Nanobody variants against a Bacillales L,D-transpeptidase domain

The target was an L,D-TPase catalytic domain-containing protein from Bacillales, and its sequence here may represent a single domain. The site consisted mostly of a long loop rich in tyrosine, proline, glycine and basic residues, with nearby loops and a few strand residues completing it. All structures and binding effects were computed rather than measured, and may be mistaken.

Target sequence: MRRSLLVGLLLAVLVGTPFRTGAETKPLVIVNKAINKLALVRDGRIEAVYPVATGVNAELTPEGLFTVTVKAENPYYRKKGIPGGAPNNPLGTRWIGFNARGTDGRIYGVHGTNNPASIGSYVSQGCVRMHNRDVEHLYERVPIGARVLILRSHEPFSAIAKRYGAVR

Starting nanobody: EVQLVESGGGLVQPGGSLTLSCAASGFTFSSSLMAWYRQAPGKKRELVAGINPSGKLYYMDSVKGRFTISRDNAKNSVYLQMNSLRAEDTAVYYCAASPHDGDVGGRYWGQGTLVTVSS

Numbering is sequential along each chain and follows no antibody scheme. At the start, binder L33, Y37, L47, Y58 and M60 covered the target loop around P83 to P87, while CDR3 met target E73, N74, Y76, R78, W95 and R106. Each mutant was made from the running best, initially this design, and compared with it.

The first mutant carried G105W, at a CDR3 glycine that only grazed target Y76 and R78. It was predicted to bind worse. No reliable binding pose emerged, possibly because an indole needed more room than this position offered.

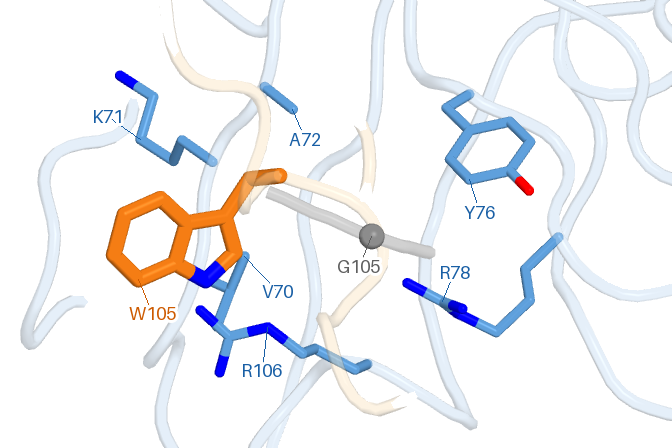
G105W laid onto the earlier pose near target Y76, R78 and R106, with the old side chain gray, the new one orange and target residues blue. Here and below, any dashes link polar atoms that lie close in one sampled model; the description keeps to bonds found in a majority of the models.

S98W and H100Y changed two CDR3 residues: the serine lay against target Y76, and the histidine both touched and hydrogen-bonded to target R78. The pair came out behind in the prediction. Its placement on the target was uncertain, and neither substitution could be blamed alone.

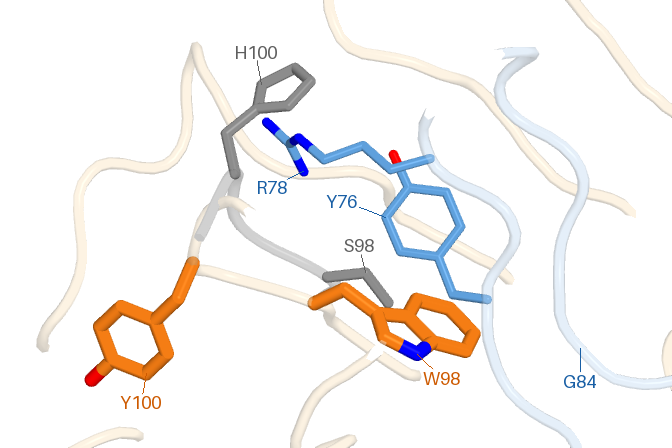
S98W and H100Y with target Y76, R78 and G84.

Y58L replaced a CDR2 tyrosine resting on target I82 and P83, while G105M replaced the glycine near target Y76 and R78. The predicted effect was negative. With no dependable pose, lost aromatic packing and crowding at binder position 105 both remained possible causes.

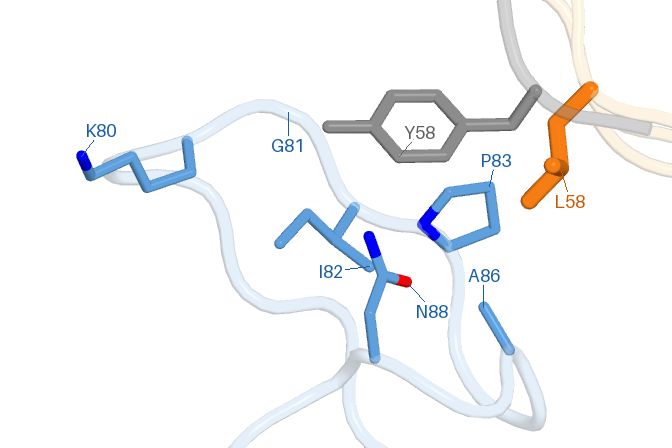
Y58L with target I82, P83 and A86.

S98Y alone put an aromatic ring in place of the serine against target Y76. The modelled interface deteriorated. The new contacts could not be established, but the result suggested that a large ring did not fit where serine had.

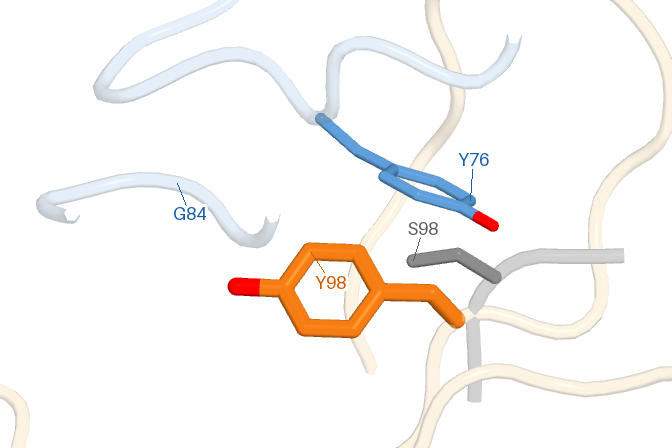
S98Y with target Y76 and G84.

D103Y altered a CDR3 aspartate whose backbone paired with that of target R78, and G105E added an acid beside target Y76 and R78. This mutant was predicted to bind worse. It had no well-defined pose, leaving the contribution of each substitution unclear.

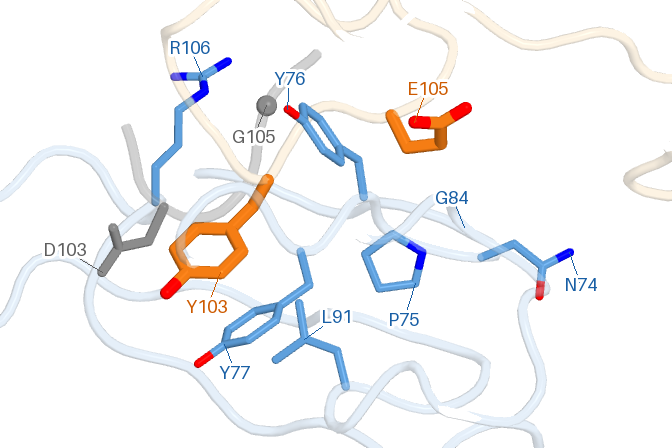
D103Y and G105E laid onto the earlier pose near target Y76, Y77, L91 and R106.

Y58W enlarged the ring on target I82 and P83 and was combined with S98Y, at the contact with target Y76. The combination came out behind in the prediction. Its geometry was unresolved, and since S98Y had been unfavorable alone, it said little about the tryptophan.

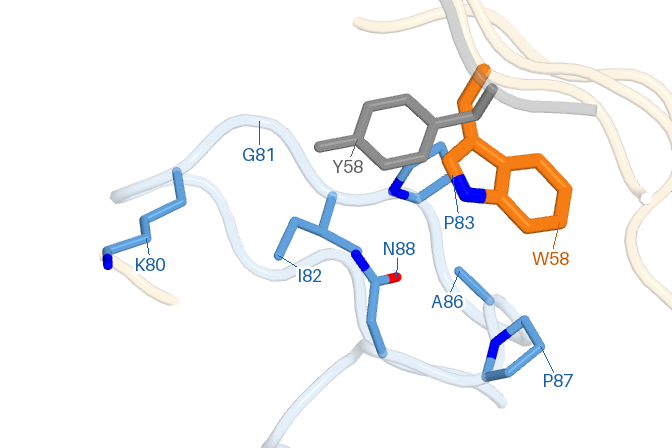
Y58W with target I82, P83, A86 and P87.

L33F changed the CDR1 leucine lying on target Y76 and P83, and S98V changed the serine touching that same tyrosine. The modelled interface deteriorated. No pose could be trusted, although enlarging two neighbors of one target ring may have crowded it.

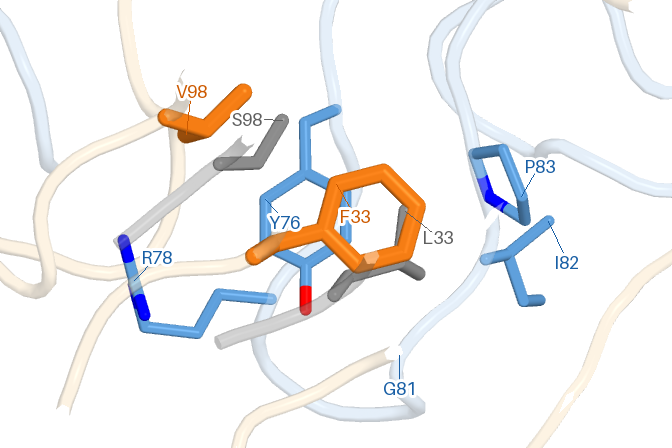
L33F and S98V with target Y76, R78 and P83.

G106T replaced a CDR3 glycine that had no consistent contact with the target. The mutant was predicted to bind better and became the running best. The threonine had no lasting partner in this model either, so contacts did not explain the gain. Its branched side chain may have restricted the flexibility of CDR3.

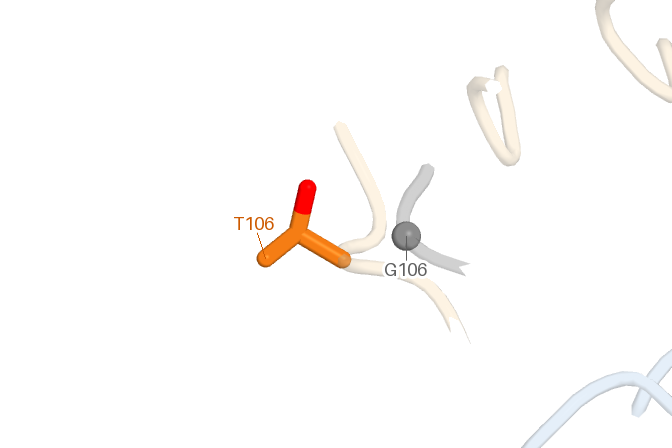
G106T, with no target residue close enough to be drawn.

On that background, S98F put phenylalanine at the serine's contact with target Y76. The predicted effect was strongly negative. The nanobody could not be placed reliably. Every mutant with a larger residue here had fared poorly, which pointed to tight space beside the target tyrosine.

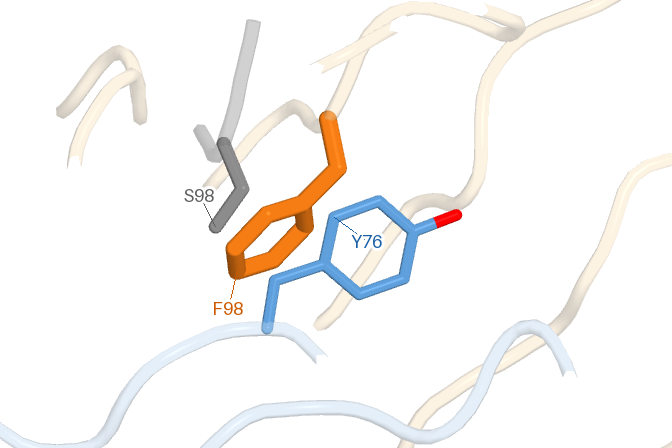
S98F with target Y76.

G102F replaced a CDR3 glycine in light contact with target R78 and R106. It came out behind in the prediction. The ring lay against target R106, and the backbone of binder H100 gained a hydrogen bond to target R78. These additions did not account for the loss, which may have reflected a loop shape that favored glycine.

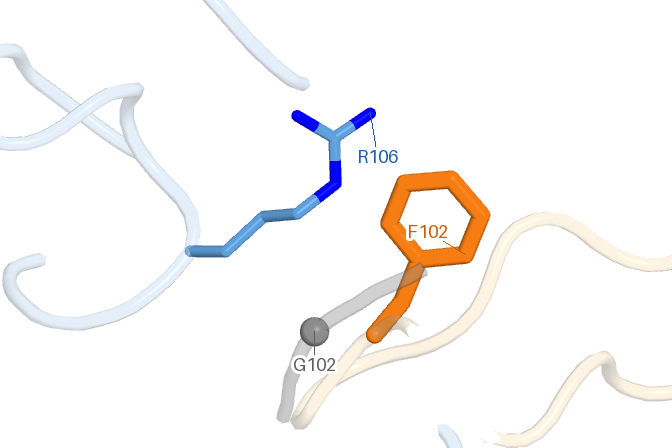
G102F with target R106.

P99F and D103M came together in CDR3. In the running best, the proline had no persistent target contact, while the aspartate held target R78 through a backbone hydrogen bond and a salt bridge. The modelled interface improved, and both substitutions were carried forward.

Binder F99 found no steady partner, but M103 settled against target Y77, L91, W95 and C127 and paired its backbone with target R78 and R106. Elsewhere, binder H100 traded its earlier contacts with target R78 for a backbone hydrogen bond, binder N52 met target G81, and binder K44 approached the like-charged target R94. Filling a hydrophobic patch with a flexible chain probably outweighed the lost salt bridge, though neither substitution was tested alone.

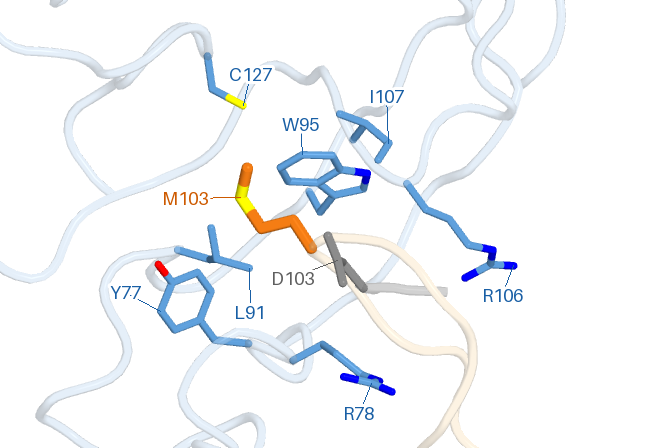
D103M with target Y77, R78, L91, W95 and C127.

Y58H changed the ring on target I82 and P83, and R107L removed a CDR3 arginine that hydrogen-bonded to the backbone of target E73 and N74. The predicted effect was about neutral, and the running best was kept. H58 lay on target P83 and A86, while L107 only brushed target N74. Binder V104 and T106 gained packing on target L91 and A72, respectively, and binder K44 moved away from target R94. These shifts may have offset the missing hydrogen bonds.

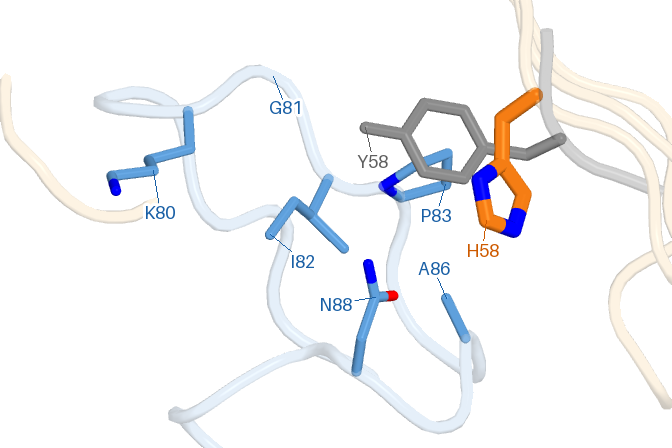
Y58H with target I82, P83 and A86.

G102N replaced the glycine that skimmed target R78, R106 and I107, while R107E reversed the charge of the arginine bonded to target E73 and N74. This mutant was predicted to bind far worse. N102 hydrogen-bonded to target D104 and touched target R106 and I107, and E107 bonded to the backbone of target Y76. Binder K44 gained a salt bridge to target E136 and binder G105 a backbone hydrogen bond to target R106, while binder N52 left target G81. The contacts gave no clear explanation; losing the glycine or reversing the charge may have distorted the fit.

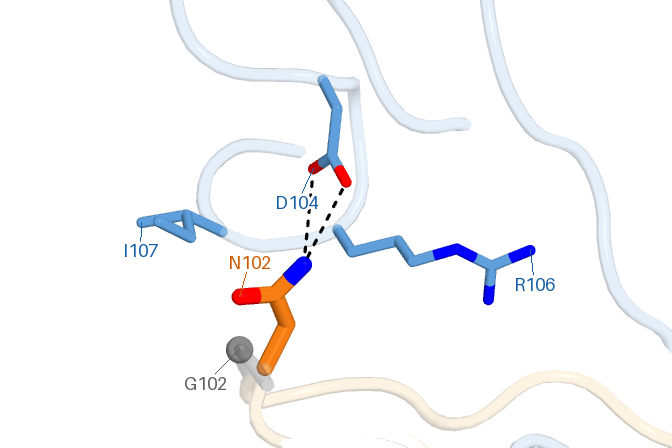
G102N with target D104, R106 and I107.

G105A added a methyl group to a glycine whose backbone now paired with that of target Y76. It came out far behind in the prediction. The alanine touched that tyrosine but no longer made the hydrogen bond. Binder R107 gained packing on target N74, and binder K44 and N52 drew away from target R94 and G81. Even a small side chain apparently hindered the close approach of the backbones, consistent with the larger residues tried here.

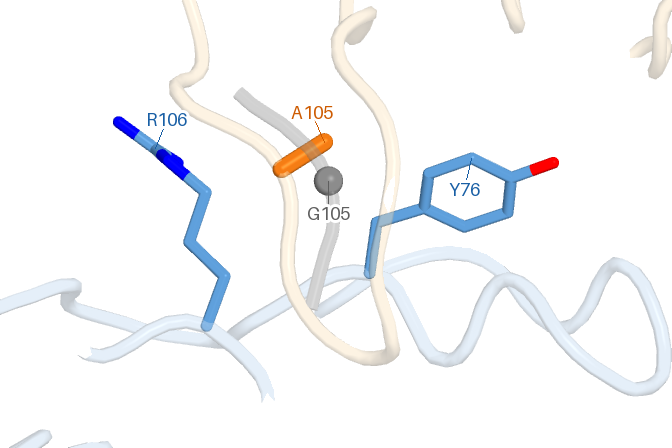
G105A with target Y76 and R106.

G102D placed an acid at the glycine near target R78, R106 and I107, and T106Y replaced the threonine, which by now hydrogen-bonded to target R106. The modelled interface deteriorated sharply. No credible pose was found, despite the nearby arginines that might have suited an acid. Reduced backbone freedom or loss of the threonine could have been responsible.

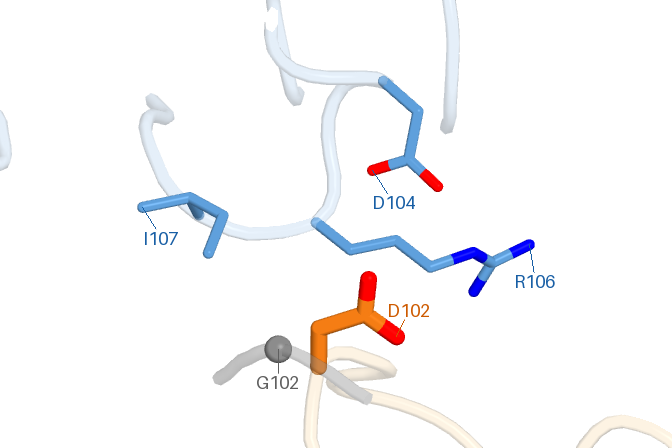
G102D laid onto the earlier pose near target D104, R106 and I107.

H100G removed a histidine that bonded to target R78 only through its backbone, and M103R replaced the methionine on target Y77, L91, W95 and C127. The pair was predicted to bind far better and became the running best. G100 kept the backbone bond, and binder G102 gained its own to target R78. R103 retained the backbone pairing and the packing on target Y77, W95 and C127, though not L91. Arginine's long chain and flat cationic end can suit aromatic neighbors, and glycine may have let the loop settle closer, but the two effects were not separated.

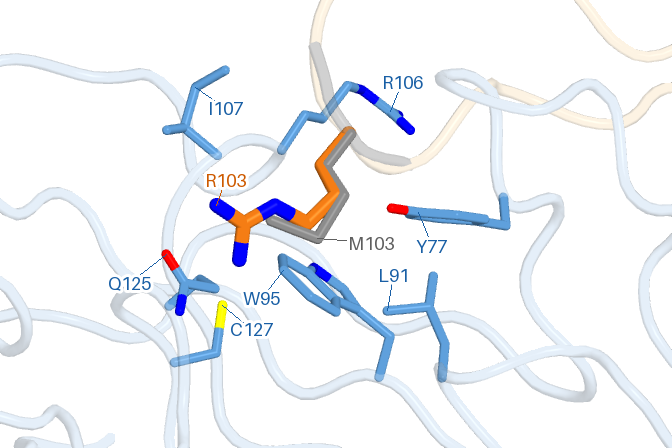
M103R with target Y77, L91, W95, Q125 and C127.

D101R changed a CDR3 aspartate at the fringe of target R78 and R106, and R103P replaced the arginine lying on target Y77, W95 and C127. The predicted effect was negative. R101 stayed peripheral. P103 kept the backbone bond to target R78 and touched target I107, but lost the aromatic patch and the bond to target R106. Binder V104 also left target P75, and binder G105 lost its pairing with target Y76. Proline's short ring and missing amide hydrogen offered a likely reason, although D101R may have contributed.

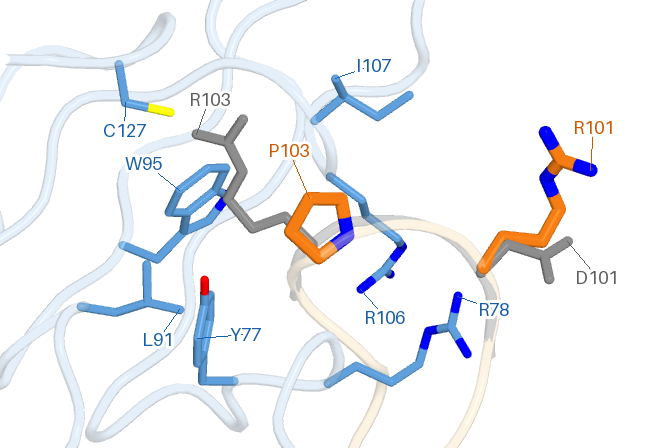
R103P and D101R with target Y77, R78, W95, R106 and I107.

The best design overall carried P99F, H100G, D103R and G106T. It was predicted to bind far better than the start, with a confidently modelled interface.

Its sequence: EVQLVESGGGLVQPGGSLTLSCAASGFTFSSSLMAWYRQAPGKKRELVAGINPSGKLYYMDSVKGRFTISRDNAKNSVYLQMNSLRAEDTAVYYCAASFGDGRVGTRYWGQGTLVTVSS

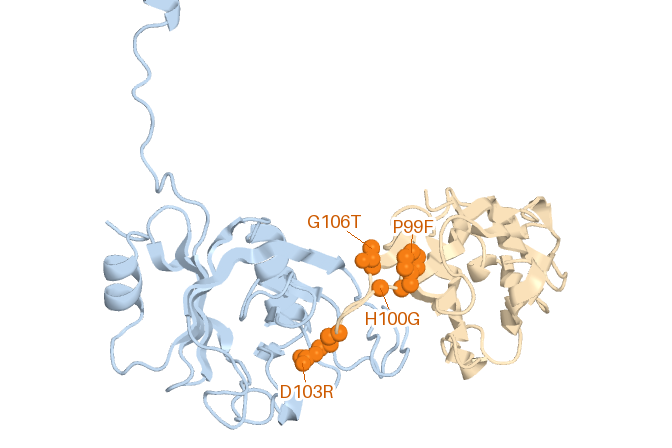
The whole final complex, with the target pale blue, the binder pale orange and side chains that differ from the start as orange spheres.

The predictions favored a binder whose CDR3 backbone hydrogen-bonded closely to target Y76, R78 and R106. That fit went with glycine at binder positions 102 and 105, a small serine at 98 and threonine at 106. In paired substitutions, they also favored glycine at 100 and a long, flexible side chain at 103 reaching target Y77, W95 and C127. Binder L33, L47, Y58 and M60 supplied nonpolar packing along the target loop, while Y37, N52 and R107 bonded to its backbone, although positions 58 and 107 tolerated a joint change to histidine and leucine. The changes to avoid, on these predictions, were added bulk at 98, side chains at 102 or 105, and probably proline at 103.